The target was an OmpA-like domain-containing protein from unclassified Elusimicrobiota.

Target sequence: MQKLIVLDDTHFEFDSATLTKEGAKIVIQNIQIPRETPEAKIRIAGYASASGTEEYNQKLSERRAKSVKEILIAGNIAPERLTTIGYGETRPVLFEPMPKHIDSKEARANMRVLFEIIVK

Starting nanobody, numbered sequentially along the chain: EVQLVESGGGVVQPGGSLRLSCAASGSISRPRAPAWYRQAPGKQRELVALILRGGSEVSADSVKGRFTISRVNAKDTVYLQMNSLRPEDTALYYCYMVFGEGDDYRPYWGQGTLVTVSS

Predicted complex (target, then binder):
Amino acid sequence: MQKLIVLDDTHFEFDSATLTKEGAKIVIQNIQIPRETPEAKIRIAGYASASGTEEYNQKLSERRAKSVKEILIAGNIAPERLTTIGYGETRPVLFEPMPKHIDSKEARANMRVLFEIIVK
Amino acid sequence: EVQLVESGGGVVQPGGSLRLSCAASGSISRPRAPAWYRQAPGKQRELVALILRGGSEVSADSVKGRFTISRVNAKDTVYLQMNSLRPEDTALYYCYMVFGEGDDYRPYWGQGTLVTVSS
């Protein structure tokens, strides 16, 4: 399974699952990945920082992944190739010693969306 | 059955303008993520512009600042305003819309409208 980080928190509207124009452009720029691997399925995975409740972070990460899915479908990727998953705060790339500091370097690195490419 | 009908293509001189339209018929739902694509002779079909959820647009760098996609909410109609046209914009232009609810996505293409930019 190949994983590619596509977006970070700055590519969404503040505290939102709505993509900015720049975020949408980045998804479109990466659309070659699913196009060049037409037999692969793409799992769109959302992640959050440790700030906020687990329920909130789970929902936000899920909604962010779904927003990215909508862009890929607009880019003519077959919907049956796409799944979404939200991991909430459960899969950090950096430990957050002060979880209430949502602007920390660690929190920003953890808030991301990536493609998980599944070749079968 | 949904049918997409494009219109507004034609021949125009460099620097000119055209407005393409695409009307959807046969659908009871509003299209999701409407878009315009184009295909020039000998090239692959490419995305020109799309409308995001929320109403903002994304366009290809090659047309940024010159082309604007828009929609009329009351009539499943999508427009492409093309300004400052160049010979490299010559192509068959296709409307693309996705219909359905939730995880039911049904994409449709129009048959295309030809735009020719020539001196």

All structures described here were modelled, and every effect on binding is a prediction drawn from them rather than a measurement.

## Mutant 1

The first mutant combined the binder substitutions R53P, S59I, V98L and Y105W. In CDR2, R53 had grazed target E70, and S59 had grazed target K25. In CDR3, V98 had packed against target I73, while Y105 had lain across target K69, E70, I73 and P79 and hydrogen-bonded to E70. Predicted affinity fell. No reliable binding pose emerged, so the loss could not be traced to any one substitution.

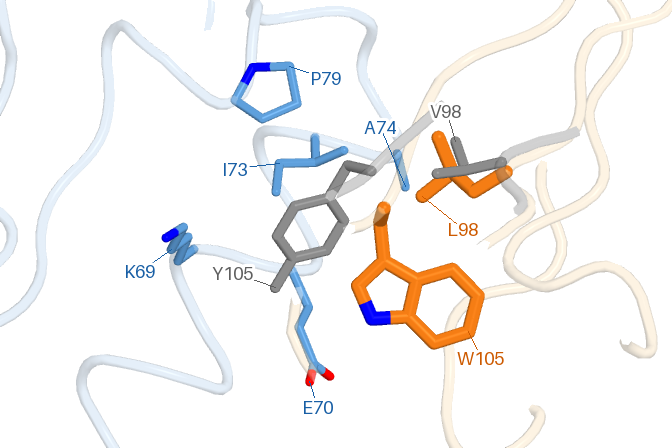
Binder substitutions Y105W and V98L beside target K69, E70, I73, A74 and P79, with old side chains in gray, new ones in orange and target residues in blue. In every panel, a dashed line is a polar contact in that particular model; some don't hold up in repeat predictions, and the text doesn't count them.

## Mutant 2

R53Y alone replaced the binder arginine at the edge of target E70. It was predicted to diminish binding, again without a dependable pose. The arginine's positive charge may have complemented the glutamate despite their slight contact, an attraction that neither tyrosine nor proline could supply.

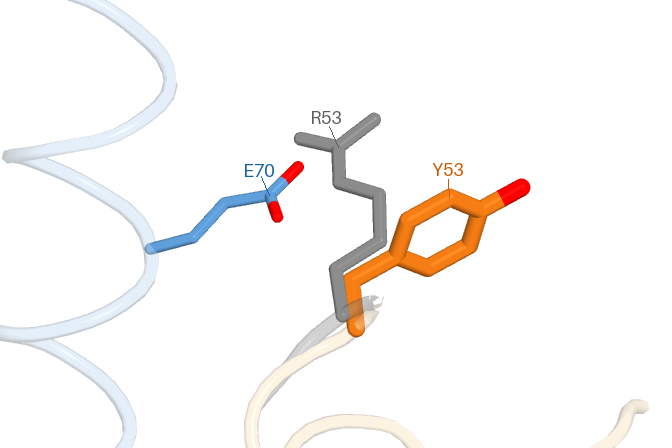
Binder substitution R53Y near target E70.

## Mutant 3

I28S, S29F and R30P altered the binder's CDR1, and R106D its CDR3. None of the original residues had touched the target consistently. Predicted affinity was essentially unchanged, and the replacements also stayed clear of the interface.

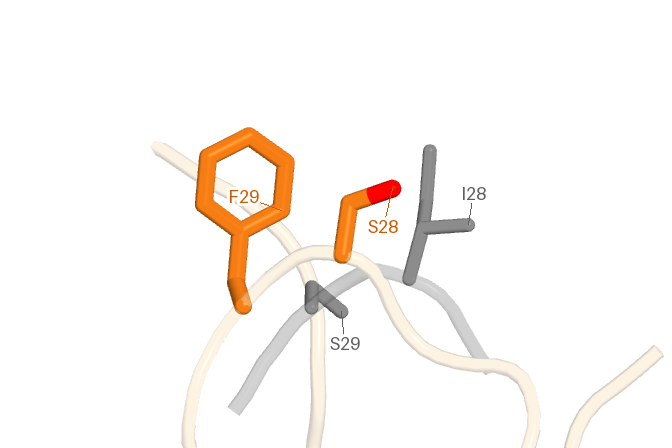
Binder substitutions I28S and S29F, with no target residue close enough to draw.

## Mutant 4

R30I exchanged a charged binder residue that had no lasting target contact for a hydrophobic one. Predicted binding held level. The isoleucine found no partner either, suggesting that the charge here mattered little.

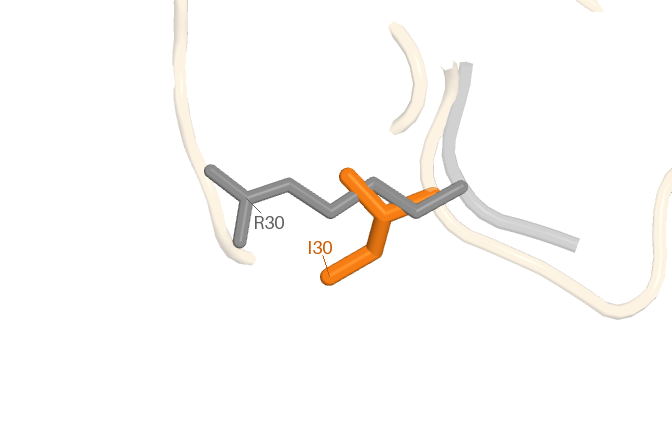
Binder substitution R30I, with no target residue in range.

## Mutant 5

This mutant joined I28T, R30S and P34M, at binder CDR1 positions without stable target contacts, to S56T in CDR2, where the serine had rested against target K21. The combination was predicted to boost binding greatly and became the best design so far.

The new CDR1 residues remained off the target, while binder T56 lightly touched target T18, L19, A24 and I71. Binder V58 gained packing against target I28, and binder L52 lost its contact with target A24. Threonine's extra methyl group may have reseated CDR2, or removing the proline may have relaxed CDR1, but no substitution was tested separately.

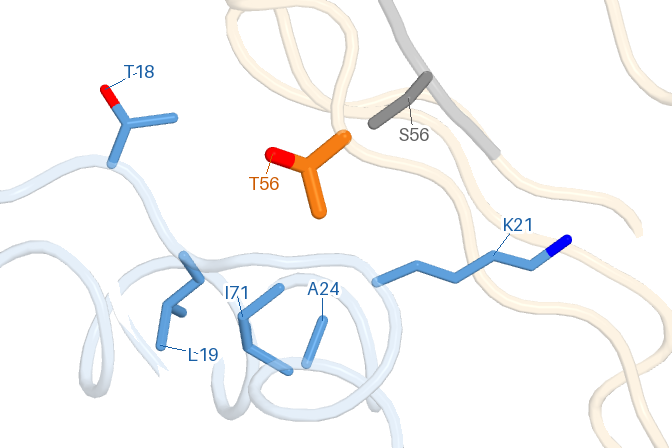
Binder substitution S56T among target T18, L19, K21, A24 and I71.

## Mutant 6

E101R reversed the charge of a binder CDR3 residue that had made no regular contact with the target. Predicted affinity barely moved. The arginine formed no steady contact either, and the earlier design was retained.

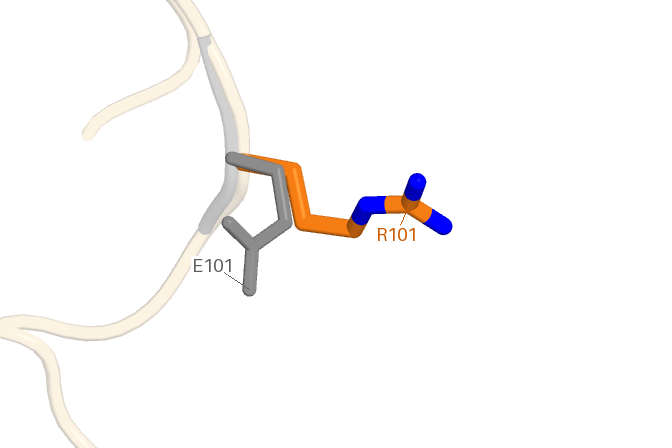
Binder substitution E101R, with no target residue nearby.

## Mutant 7

S29F, S30P and P31V in CDR1 were combined with D104I in CDR3, all at binder positions away from the interface. The set left predicted binding about where it had been. Binder R32 gained packing against target E70, but the new hydrophobic side chains did not engage the target.

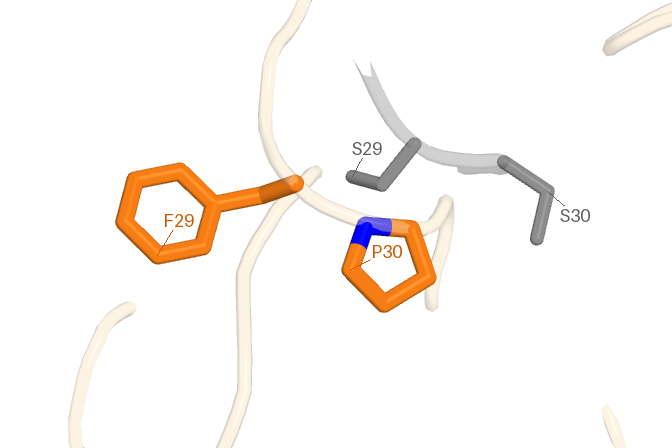
Binder substitutions S29F and S30P, with no target residue close enough to show.

## Mutant 8

L50G removed a CDR2 side chain that had packed against target I28 and A74. Predicted affinity fell sharply, and the complex could no longer be modelled with confidence. The leucine probably covered a nonpolar patch on the target helices, where glycine would leave a cavity and add backbone flexibility.

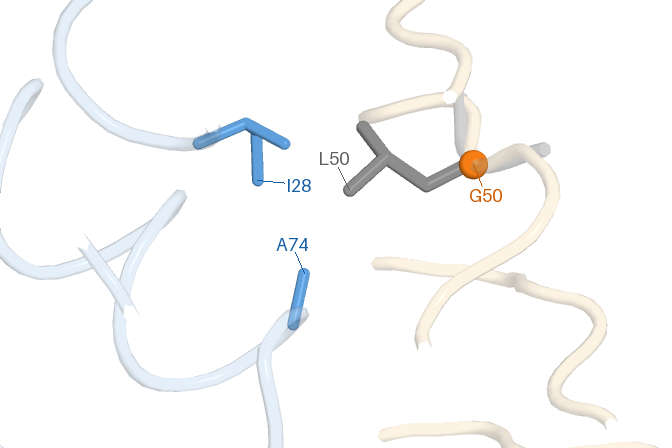
Binder substitution L50G beside target I28 and A74.

## Mutant 9

R32N, T56F, V58W and Y105R all altered contacting binder residues. R32 had formed a salt bridge with target E70, and T56 had brushed target T18, L19, A24 and I71. V58 had packed against target A24, K25 and I28, and Y105 against target K69, I73 and P79, with a hydrogen bond to E70. Together the substitutions were predicted to diminish binding severely.

Binder N32 scarcely reached target E70, while F56 packed only against target A24 and W58 only against target I28. Binder R105 formed a salt bridge with target E70 and kept contact with I73, but placed its positive charge near K69. Elsewhere, binder Y37 gained a hydrogen bond to the backbone of target N76, and binder D103 a salt bridge with target K69. Charge repulsion and narrower packing may have outweighed these gains.

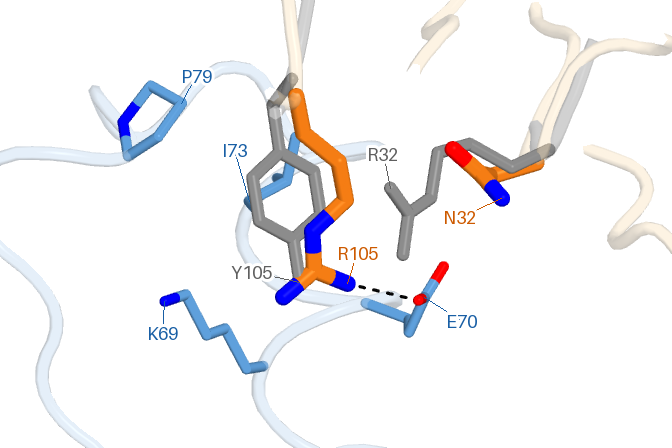
Binder substitutions Y105R and R32N with target K69, E70, I73 and P79.

## Mutant 10

G54A added a methyl group at a binder CDR2 position that had no persistent target contact. Predicted affinity stayed about the same. The alanine just reached target T18, probably burying too little surface to matter.

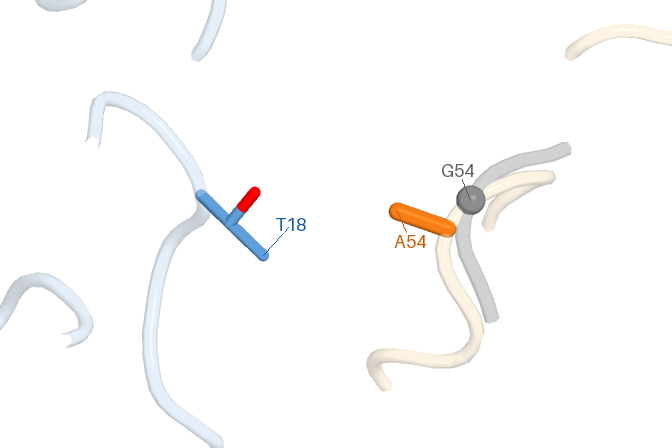
Binder substitution G54A near target T18.

## Mutant 11

E57T replaced a binder glutamate in marginal contact with target K21. There was no appreciable change in predicted binding. The threonine touched K21 just as lightly, suggesting that the negative charge contributed little in this design.

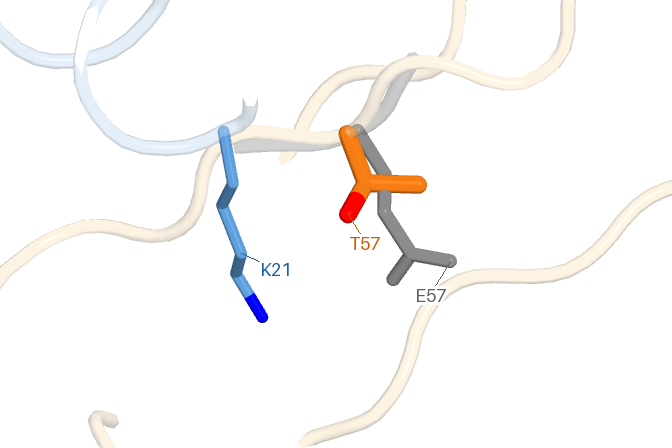
Binder substitution E57T near target K21.

## Mutant 12

G100A changed a binder CDR3 glycine that had no stable contact with the target. Predicted affinity rose, making this mutant the best design so far.

The alanine itself stayed off the target. However, binder R32 gained packing against target E70, binder Y37 a hydrogen bond to the backbone of target N76, and binder E57 a salt bridge with target K21. Binder D61 lost a salt bridge with target K25, and binder Y96 its packing against target N76. Because alanine restricts the backbone more than glycine does, it may have acted indirectly by steadying CDR3.

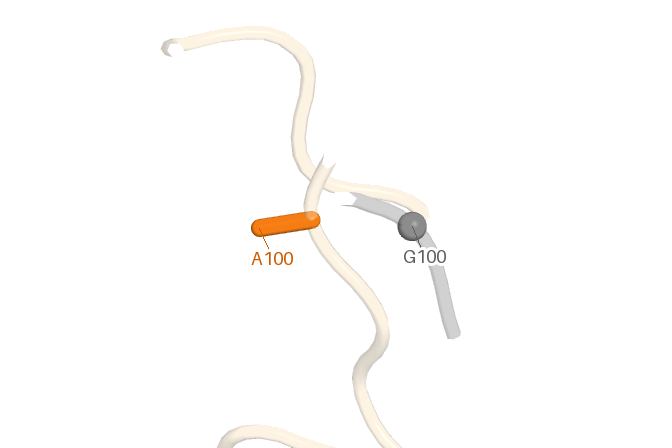
Binder substitution G100A, with no target residue near enough to draw.

## Mutant 13

L52F enlarged a binder CDR2 side chain that had packed against target I71. It was predicted to diminish binding. The phenylalanine reached both I71 and A74 of the target, but binder Y37 lost its hydrogen bond to target N76, binder L47 its packing against target I28, and binder E57 its salt bridge with target K21. The bulky ring may have shifted the binder away from these partners.

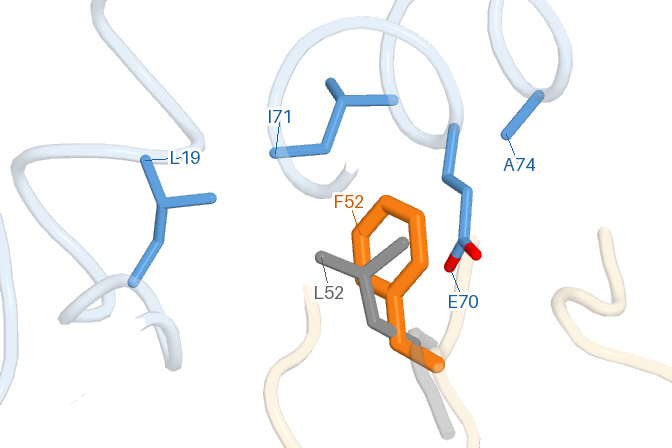
Binder substitution L52F among target L19, E70, I71 and A74.

## Mutant 14

G54A was tested again, now in the binder carrying A100, where G54 still made no steady target contact. Predicted affinity was again little changed. As before, the alanine only grazed target T18, and it was not kept.

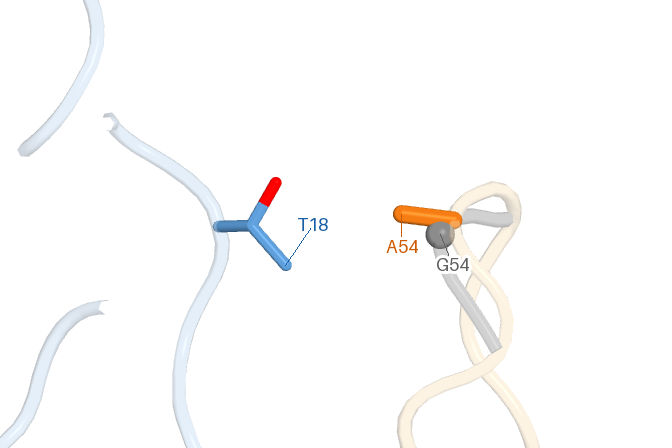
Binder substitution G54A beside target T18.

## Mutant 15

This mutant carried R32K, Y96I, Y105H and P107Y. Binder R32 had packed against target E70 and formed a salt bridge with it. Y96 had packed against target I73 and A74 and hydrogen-bonded to the I73 backbone. Y105 had spanned target K69, E70, I73 and P79, with a hydrogen bond to E70, and P107 had rested on target P79. Predicted affinity fell.

Binder K32 still touched target E70 but lacked the salt bridge, and I96, having no hydroxyl, lost the hydrogen bond and most of the packing. H105 kept its predecessor's contacts except target P79, while Y107 reached target I73 as well as P79. Binder L52, T56 and V98 gained packing against target L19, K21 and A74, respectively. The lost polar interactions may have counted for more, although their individual effects were not separated.

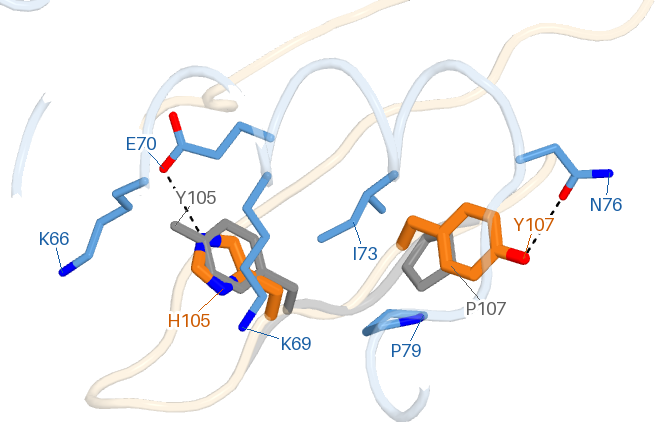
Binder substitutions Y105H and P107Y with target K66, K69, E70, I73, N76 and P79.

## Mutant 16

R32I, L50D, D103M and Y105D were introduced together. Binder R32 and D103 had formed salt bridges with target E70 and K66, respectively. L50 had packed against target I28 and I71, and Y105 had held its broad contact with target K69, E70, I73 and P79. The combination was predicted to diminish binding drastically, and no credible pose remained. Plausible causes included the removal of both salt bridges and the placement of aspartates against nonpolar surface and near target E70.

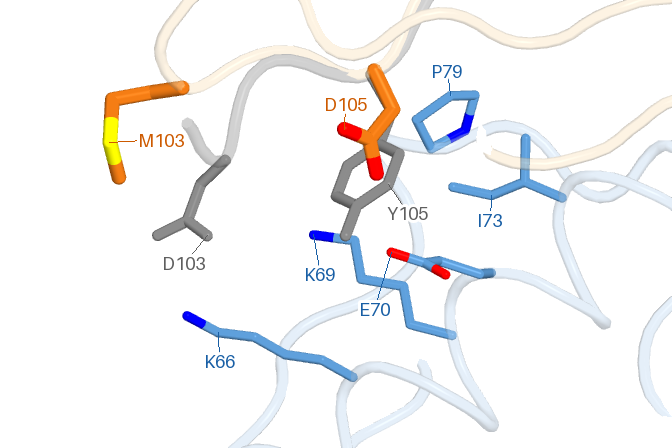
Binder substitutions Y105D and D103M, overlaid on the earlier design's pose, with target K66, K69, E70, I73 and P79.

## What the predictions favor

The best design overall was mutant 12, which carried I28T, R30S, P34M, S56T and G100A. Its predicted affinity was far above that of the starting nanobody, and its interface was modelled with moderate confidence.

Final sequence: EVQLVESGGGVVQPGGSLRLSCAASGSTSSPRAMAWYRQAPGKQRELVALILRGGTEVSADSVKGRFTISRVNAKDTVYLQMNSLRPEDTALYYCYMVFAEGDDYRPYWGQGTLVTVSS

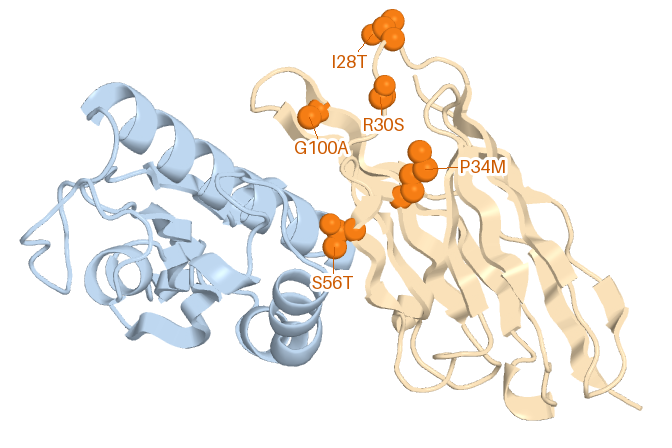
The final complex, with the target in pale blue, the binder in pale orange and side chains that differ from the start as orange spheres.

The predictions favored medium-sized aliphatic side chains against the target's helical patch of A24, I28, I71, I73 and A74, supplied by binder L47, L50, L52, V58 and V98. Single substitutions gave the clearest guidance: avoid removing the side chain at binder position 50, enlarging position 52 to phenylalanine, or replacing R53 with tyrosine.

Around this patch, binder Y37 hydrogen-bonded to the target backbone at A74 and N76, Y96 at I73, and T56 at L19. Binder R32, E57 and D103 paired with target E70, K21 and K66, respectively, while binder Y105 combined broad aromatic packing with a hydrogen bond to target E70. Every mutant that replaced R32, Y96 or Y105 lowered predicted affinity, although always alongside other substitutions, so the predictions support keeping the arginine and both tyrosines. Away from the interface, they favored alanine over glycine at binder position 100, whereas changing charge or adding hydrophobic side chains generally made little difference.